# A helical minibinder against an Aurantimonadaceae HIT family protein

Target, a HIT family protein from Aurantimonadaceae: MAAYQDDNIFARILRGEIPSIKLFDLPEAIAIMDVMPQSPGHCLVIPKAASRNLLDADGETLATLLPLTSRLARAVKQAMHADGIVVKQYNEEPAGQTVFHLHIHIVPIYAGKDLTSHAGKMADFGELSAQADLIRTAFEAPS

Starting binder, 67 residues: NKYEAKIKIYIFLLPYIFNMFKYYEENPDDDDFGFSFEQIARAADLLIEDLKELIKAYREELRRERQ

Structure prediction before any mutation:
């Protein structure tokens, strides 16, 4: 199994070397807007621990991810008025992994609308910032 | 090819970094962003260096496949 390489895009984002639109920044993980979104509100949960994917992540890293993913998915569904949420994660290149730092996709689903392909179109930065404001508000609201 | 997908991501990110900068130049009243022009320029430099290394690795892989 290939070792973790710390020169990947998410490692650079975690070190502050590359800008991102953050939804939260907690001791165990960040969440950011996906800049190549498949749908409005598509975002990522990224643990700070240097794990390649689920196959090498330790139990403490894994234990923190689902609660944060669930909370963020609820906030995204509410803020974006989505009809559903897909949660997905890839392990190794043959399965679709392209950035080798563990990350969980939260993809909003809207009835009657198809997902945009990953390679399609650069997202408008102003739209991503506005979506992030709505999602942050919902994420921090008392439940 | 694994290198092709990675190279495409980096090629996409460079125009995105520029569009981020352009947004902040066109919206001077939005002071909530937290990144300076120098930080954005440095990010572009890092992405270019990563892309050069990916292209070198891709070309090396193609040469091995021909042997």
């Amino acid at each position: 199994m290939a070792a973790y390489q710390d020169d990947n895009i998410f490692a650079r984002i975690l070190r502050g070397e590359i800008p991102s639109i953050k939804l939260f920044d907690l001791p165990e993980a960040i969440a950011i807007m996906d800049v190549m979104p498949q749908s409005p509100g598509h975002c990522l949960v990224i643990p700070k621990a240097a794990s390649r994917n689920l196959l090498d992540a330790d139990g403490e890293t894994l234990a923190t991810l689902l609660p944060l993913t669930s909370r963020l998915a609820r906030a995204v569904k509410q803020a974006m008025h989505a009809d559903g949420i897909v949660v997905k994660q890839y392990n190794e290149e043959p399965a679709g992994q392209t950035v080798f730092h563990l990350h969980i996709h939260i993809v909003p689903i809207y009835a009657g609308k198809d997902l945009t392909s990953h390679a399609g179109k650069m997202a408008d930065f102003g739209e991503l910032s506005a979506q992030a404001d709505l999602i942050r508000t919902a994420f921090e609201a008392p439940s | 090819n694994k290198y092709e997908a990675k190279i495409k991501i980096y090629i996409f990110l460079l125009p995105y970094i520029f569009n981020m900068f352009k947004y902040y130049e066109e919206n001077p009243d939005d002071d909530d962003f937290g990144f300076s022009f120098e930080q954005i320029a440095r990010a572009a430099d890092l992405l270019i260096e990563d892309l050069k290394e990916l292209i070198k690795a891709y070309r090396e892989e193609l040469r091995r496949e021909r042997q």

The site is largely nonpolar. Binder helix 1 runs from the target's Thr98 and Phe100, past Ile9, Val35 and Met36, to Met122, Phe125 and Leu128. Helix 2 covers the target loop holding Glu17, Ile18 and Pro19, and its Asp50 forms a salt bridge with target Arg12.

Every structure here is computed, and every change in binding reflects how a model rates the predicted interface, with nothing measured. Each step modifies the current lead, the best design so far, and is compared with it.

## Helix 2 and the target's N-terminal region

Step 1, G34D, is predicted to bind better and becomes the current lead. Neither glycine nor aspartate at this helix 2 position holds a steady target contact. Nearby, however, binder Asp32 gains a salt bridge to target Arg136, and binder Phe35 reaches target Glu17. The effect is probably indirect, perhaps a shift in the local backbone.

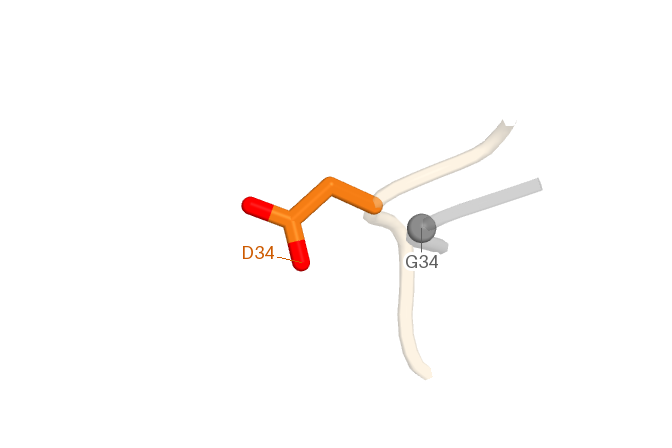
G34D, with no target residue near enough to draw; close-ups show the old side chain in gray, the new one in orange and target residues in blue. Only one of the repeated predictions is pictured each time, with dashes for its possible hydrogen bonds; the text follows the consensus of the predictions, so the two can differ.

Step 2 combines A5K+F12Q+D50M, and predicted binding is far worse. In the current lead, Ala5 grazes target Thr98, Phe12 rests against Met36, Gly120 and Met122, and Asp50 pairs with Arg12. The variant has no reliable placement, so its contacts are unknown. Methionine cannot form the salt bridge, but the three substitutions cannot be judged separately.

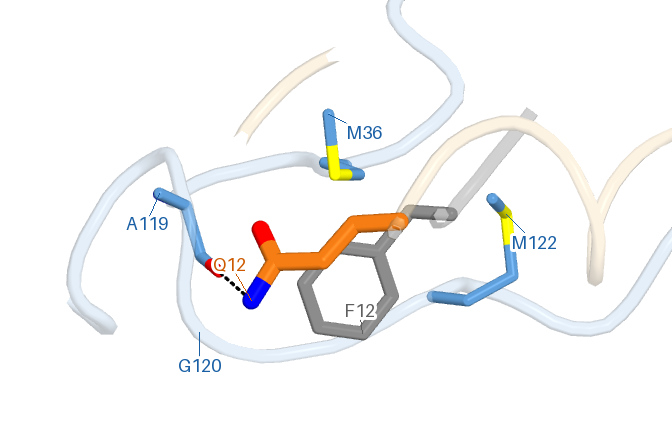
F12Q beside target Met36, Ala119, Gly120 and Met122.

With L13A+A43Q+L46Q+D50G, step 3 is also predicted to bind far worse, and the model cannot settle on a complex. Binder Leu13, Ala43 and Leu46 provide nonpolar contact with target Ile9, Ile18 and Glu17, respectively. Shrinking the first and making the others polar plausibly weakens that surface, while glycine at 50 removes the charge partner of Arg12 and can loosen the helix.

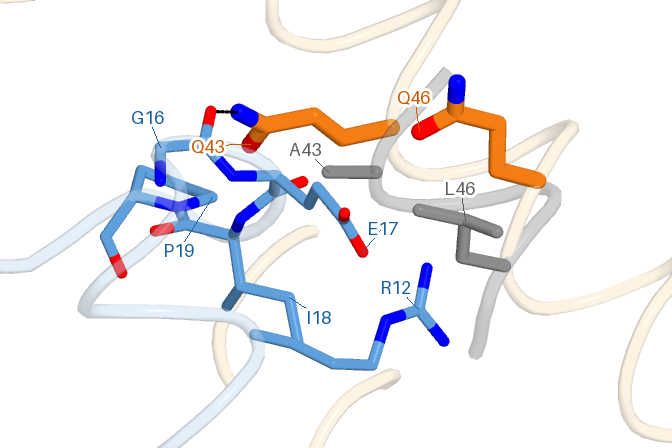
A43Q and L46Q with target Arg12 and the stretch from Gly16 to Pro19.

F35I, in step 4, is predicted to bind worse. The binder's phenylalanine spans target Glu17, Ile18 and Pro19, whereas the shorter, branched isoleucine reaches only Pro19. Binder Ala43 also loses touch with Ile18. In this background, thinner coverage of the loop may account for the decline.

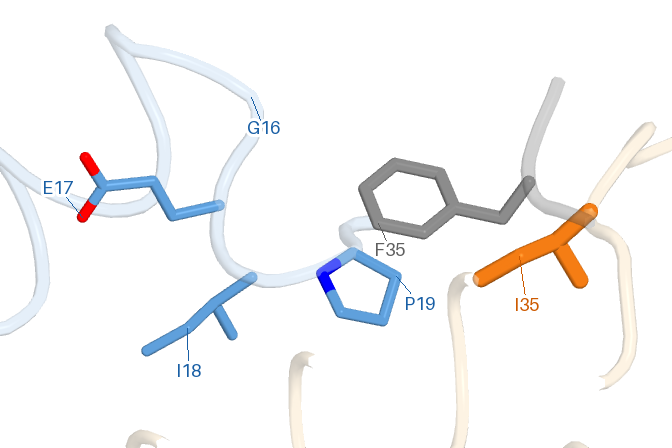
F35I next to target Gly16, Glu17, Ile18 and Pro19.

Step 5 makes I40A, again with worse predicted binding. Neither residue at this helix 2 position steadily touches the target, yet binder Phe35 loses Glu17 and Ile18, and the bridge from binder Asp32 to Arg136 disappears. Ile40 may support the binder's own fold and so position the residues that do make contact.

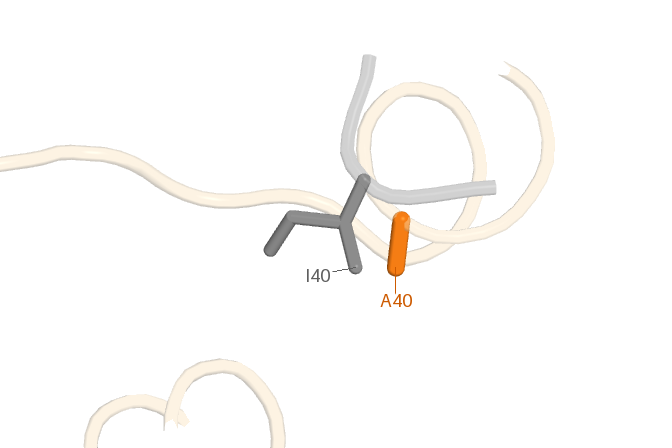
I40A, with no target residue close enough to be shown.

The model predicts far worse binding for step 6, Y10Q+L13E+L46M+L47F, and finds no convincing arrangement. In the current lead, Tyr10 and Leu13 share target Ile9, while Leu46 and Leu47 meet Glu17 and Ile18. A glutamate against Ile9 would be costly to bury, and phenylalanine might crowd Ile18, though neither effect is isolated. The G34D design remains the current lead.

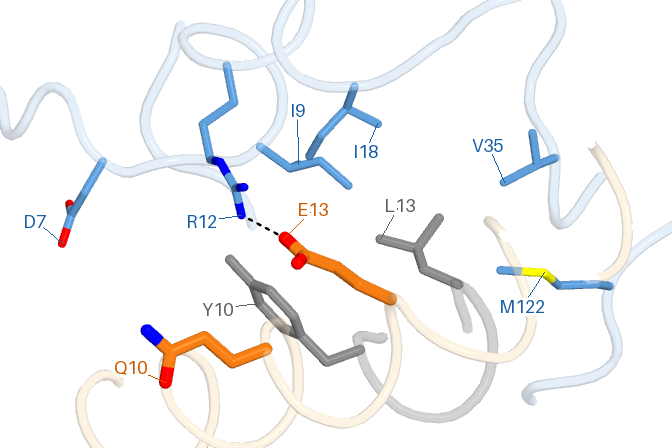
L13E and Y10Q among target Asp7, Ile9, Arg12, Ile18, Val35 and Met122.

## The surface around target Met36 and Val99

Step 7, I9M+P15G+F35H+L46I, is predicted to bind better, and all four substitutions carry forward. At binder position 9, flexible methionine reaches target Val99 where isoleucine met Met36. Ile46 keeps Glu17 and adds Arg12. Gly15, like the proline, only brushes Met122, but removing a mid-helix proline may relax helix 1, and binder Asn19 now hydrogen-bonds to the backbone of target Phe125.

His35 gives up the phenylalanine's loop contacts, so those are evidently dispensable in this combination. Binder Asp32 loses both its bridge to Arg136 and an unfavorable approach to target Asp133. No single substitution can claim the gain.

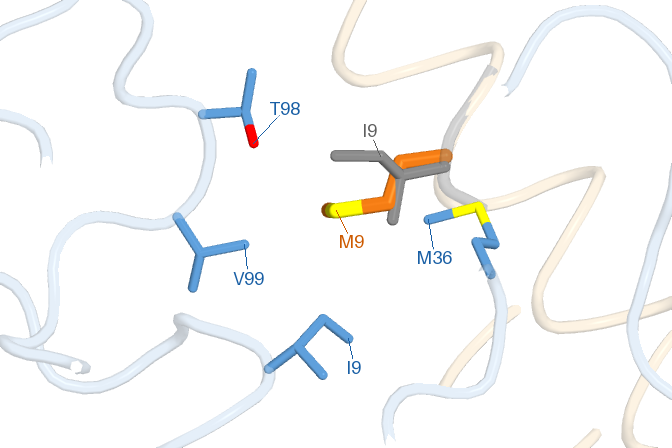
Binder I9M with target Ile9, Met36, Thr98 and Val99.

For Y16E+Y23W+F33A in step 8, predicted binding is far worse and the pose is unresolved. Binder Tyr16 occupies a hydrophobic pocket formed by target Val35, Met122, Phe125 and Leu128, a poor setting for a charged glutamate. Tryptophan also enlarges the ring that meets Phe125 and Gly126, while Phe33 has no steady contact to lose. The pocket substitution is a reasonable suspect, but unproven.

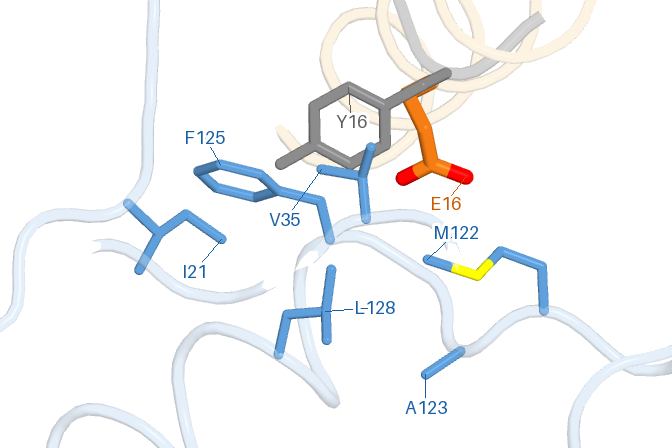
Y16E among target Ile21, Val35, Met122, Ala123, Phe125 and Leu128.

Step 9, F12V+Y16I+D50N, is likewise predicted to bind far worse, with no dependable model of the complex. Valine and isoleucine remain hydrophobic, but are smaller than the rings they replace at target Met36 and in the pocket. Asparagine keeps the shape of Asp50 without the charge that attracts Arg12. Lost volume, lost charge or both could be responsible.

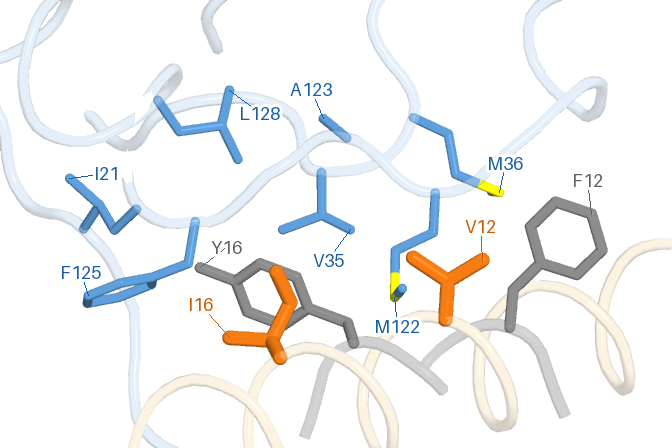
Y16I and F12V with target Ile21, Val35, Met36, Met122, Ala123, Phe125 and Leu128.

In step 10, M9E+I46H+D50Q gives far worse predicted binding and leaves the binder's position uncertain. Glutamate puts a charge where Met9 meets nonpolar target Val99. The other substitutions alter both binder residues that engage Arg12, exchanging the aliphatic Ile46 for a polar ring and neutralizing position 50. Any of these could hurt.

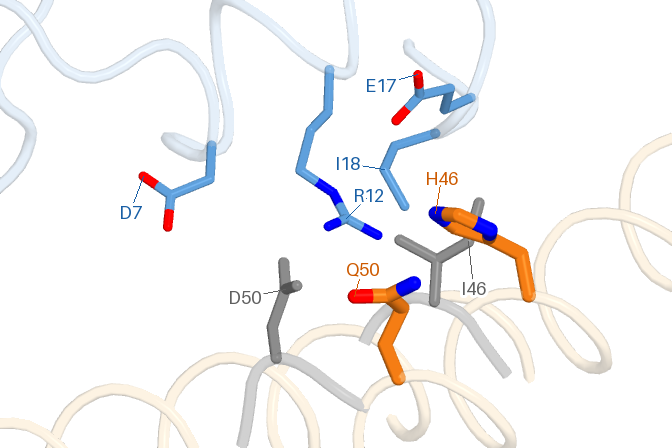
I46H and D50Q near target Asp7, Arg12, Glu17 and Ile18.

Step 11, M9I+F33E+H35I, is predicted to bind worse, though the complex stays defined. Binder residue 9 returns from target Val99 to Met36, and the hydrogen bond from binder Asn19 to Phe125 vanishes. Glu33 and Ile35, replacing residues with no steady contact, only skim Arg136 and Pro19. This reversal of part of step 7 is consistent with a preference for methionine at 9, without proving it.

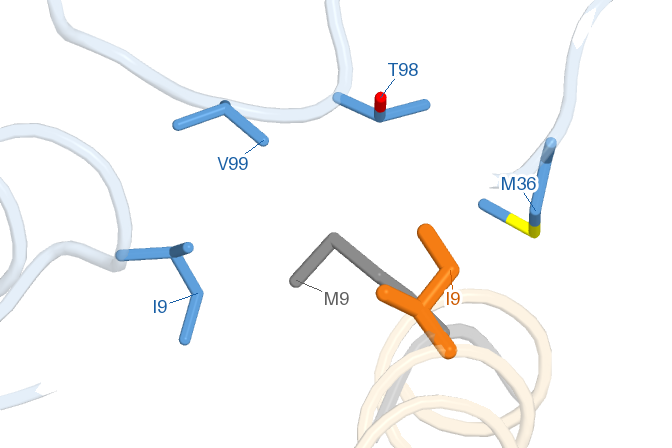
Binder M9I beside target Ile9, Met36, Thr98 and Val99.

## Target Phe125 and the rim

Y23N alone, in step 12, is predicted to bind far worse. Binder Tyr23 lies against target Phe125 and Gly126, and with asparagine the model no longer places the binder with confidence. Glycine leaves the backbone exposed for a flat ring to cover, and phenylalanine offers an aromatic partner. A short amide probably suits neither.

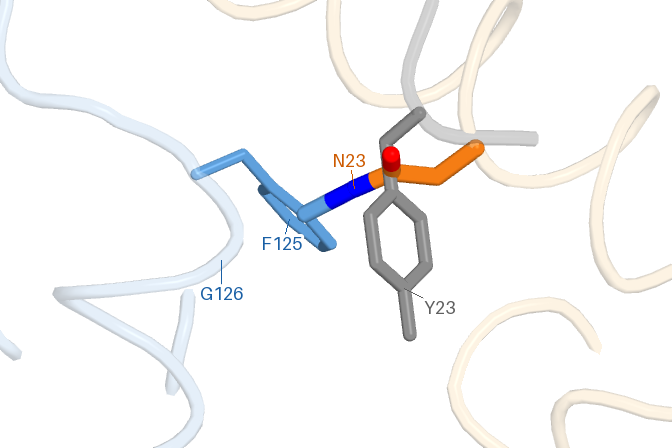
Y23N at target Phe125 and Gly126.

Step 13 introduces Y24W+F33K+R42M and lowers predicted binding. Trp24 touches target Phe125 just as the tyrosine does, and position 33 remains out of steady contact. Met42 loses the arginine's light touch on target Gly16. These small differences do not clearly explain the result.

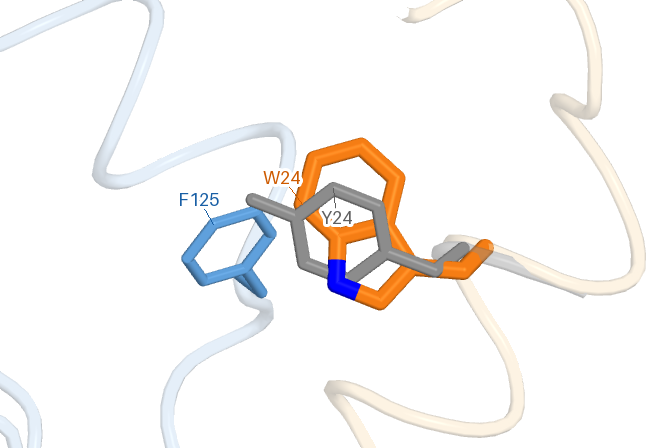
Y24W beside target Phe125.

Predicted binding is essentially unchanged by K8R in step 14. Both side chains are long and positive, and neither engages the target steadily from this helix 1 position. The step 7 design stays the current lead.

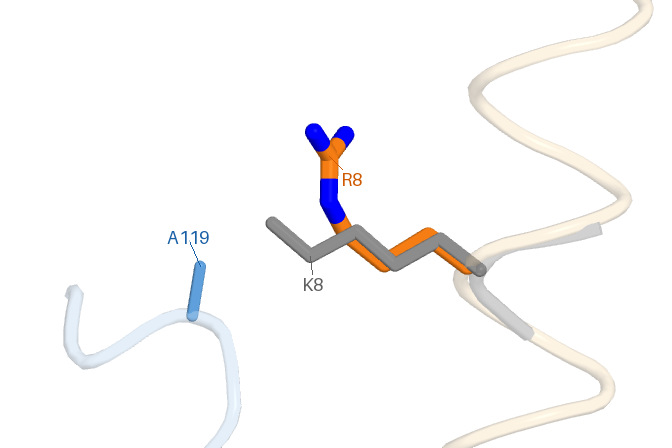
K8R near target Ala119.

## Along helix 1

Step 15, K6Q+F12Q+Y16F, is predicted to bind better and takes over as the current lead. Gln6 turns a glancing contact with target Thr98 into a backbone hydrogen bond. Gln12 retains Met36 and hydrogen-bonds to the backbone of Gly120. Phe16 keeps the tyrosine's pocket contacts, so the hydroxyl appears unnecessary. Glutamine seems well suited to loop edges, offering carbon for packing and an amide for exposed backbone, though the credit is shared. F12Q also appears in step 2, which shows how a group's result can mislead about one member.

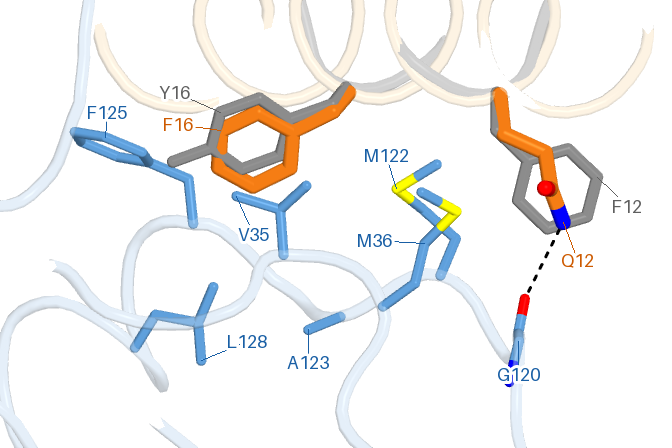
Y16F and F12Q with target Val35, Met36, Gly120, Met122, Ala123, Phe125 and Leu128.

Step 16 tests F16L+M20L+D50N, for which the prediction is far worse binding and no trustworthy pose. Leucine offers less surface than Phe16 in the pocket, and less reach than Met20, which spans target Pro19 and Phe125. The salt bridge to Arg12 is again impossible. Every variant lacking Asp50 is predicted to bind far worse, although each carries other substitutions too.

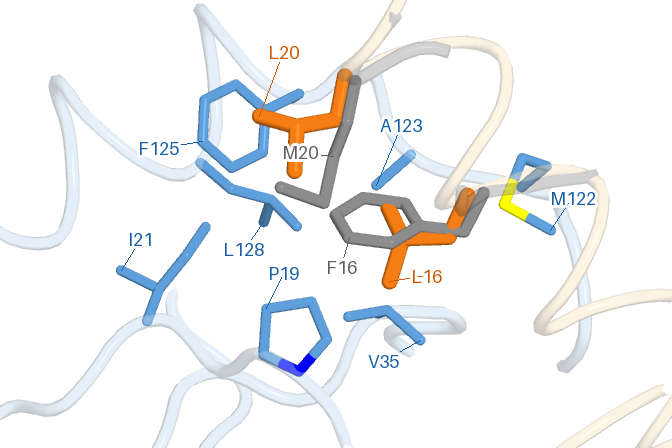
F16L and M20L, laid onto the earlier design's pose, with target Pro19, Ile21, Val35, Met122, Ala123, Phe125 and Leu128.

Y10Q+F16I+Y24L+A43R, in step 17, is also predicted to bind far worse, without a settled complex. It removes the binder's rings from target Ile9, the pocket and Phe125, and puts a long, charged arginine where Ala43 fits against Pro19. Crowding there is plausible. The result also fits a need for an aromatic residue at 16, though that position is never changed alone.

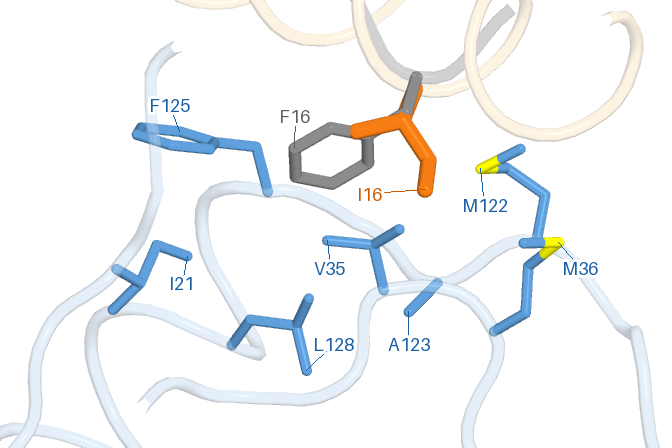
F16I, laid onto the earlier design's pose, with target Ile21, Val35, Met36, Met122, Ala123, Phe125 and Leu128.

With N1S+K2I+A5K, step 18 is predicted to bind better and becomes the current lead. Position 1 stays clear of the target. Ile2 keeps the lysine's contact with target Glu93 and adds Thr98 and Phe100. Lys5, replacing an alanine that only grazes Thr98, lies along that residue and forms a salt bridge with Glu93. The pair seems to put nonpolar bulk and positive charge where each is useful.

Farther along, binder Leu13 gains target Met36, Asn19 gains Asp124 and Ile46 gains Ile18, while Tyr10 leaves Ile9. With both A5K and F12Q now accommodated, D50M is the likeliest cause of the step 2 result, although the background differs.

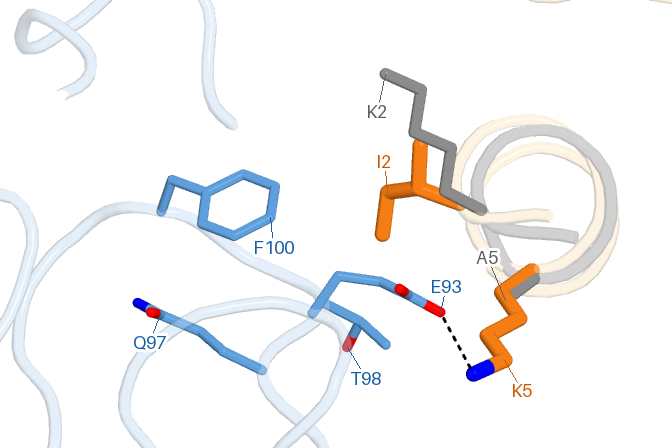
K2I and A5K with target Glu93, Gln97, Thr98 and Phe100.

Step 19, E4K+K8H+I17L, makes no appreciable difference to predicted binding and is not kept. Position 4 remains away from the target, His8 picks up only faint contact with target His118 and Ala119, and Leu17 meets Pro19 as isoleucine does. These positions seem to allow some variation.

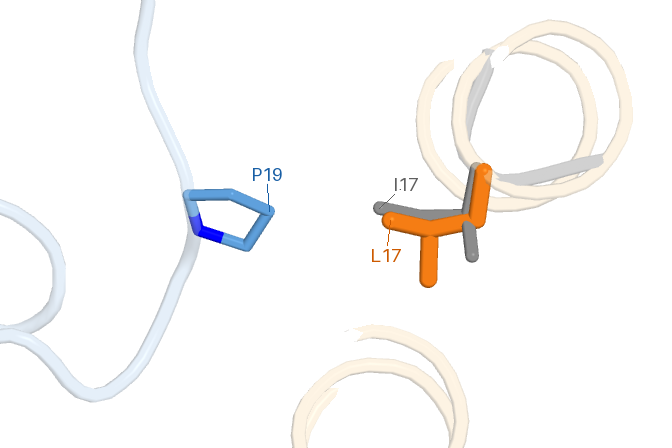
I17L against target Pro19.

## The interface as a whole

The best design is the one from step 18. It carries N1S+K2I+A5K+K6Q+I9M+F12Q+P15G+Y16F+G34D+F35H+L46I, has a confidently modelled interface and is predicted to bind far better than the start.

Final binder: SIYEKQIKMYIQLLGFIFNMFKYYEENPDDDDFDHSFEQIARAADILIEDLKELIKAYREELRRERQ

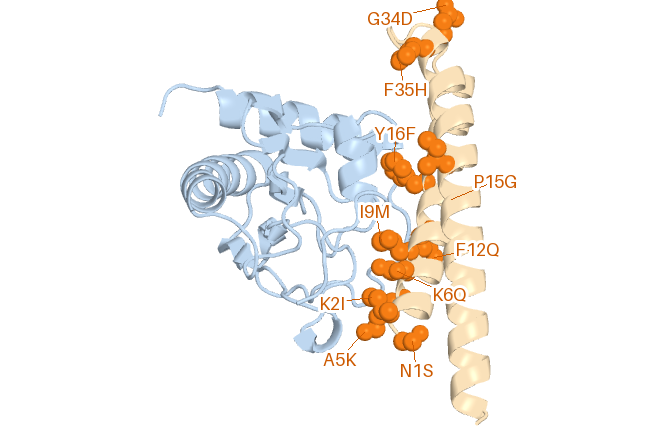
The whole final complex, with the target in pale blue, the binder in pale orange and side chains that differ from the start as orange spheres.

The predictions favor a hydrophobic helix 1 face with aromatic residues at binder positions 16 and 23. Phenylalanine or tyrosine at 16 fills the pocket of target Val35, Met122, Phe125 and Leu128. Tyr23, which has the clearest support from a single substitution, covers Phe125 and Gly126, with Met20 and Tyr24 alongside. Nonpolar Leu13 meets target Ile9 and Met36, and Met9 reaches Val99.

Around that core, the favored designs match the target's polar groups. Binder Gln6, Gln12 and Asn19 hydrogen-bond to the backbone of target Thr98, Gly120 and Phe125, while Lys5 pairs with Glu93 beside the nonpolar Ile2. On helix 2, the predictions favor Asp50 opposite target Arg12, small Ala43 and aliphatic residues at 46 and 47 against the Glu17 to Pro19 loop. Binder Arg42 adds a hydrogen bond to the backbone of Gly16. Asp34 and Ile40 are favored despite lacking steady target contact.

The predictions argue against shrinking Tyr23 to a small polar residue or trimming Ile40. Less directly, since the evidence comes from combined substitutions, they argue against neutralizing Asp50, removing the ring at 16, enlarging Ala43 or placing acidic side chains at 9, 13 or 16.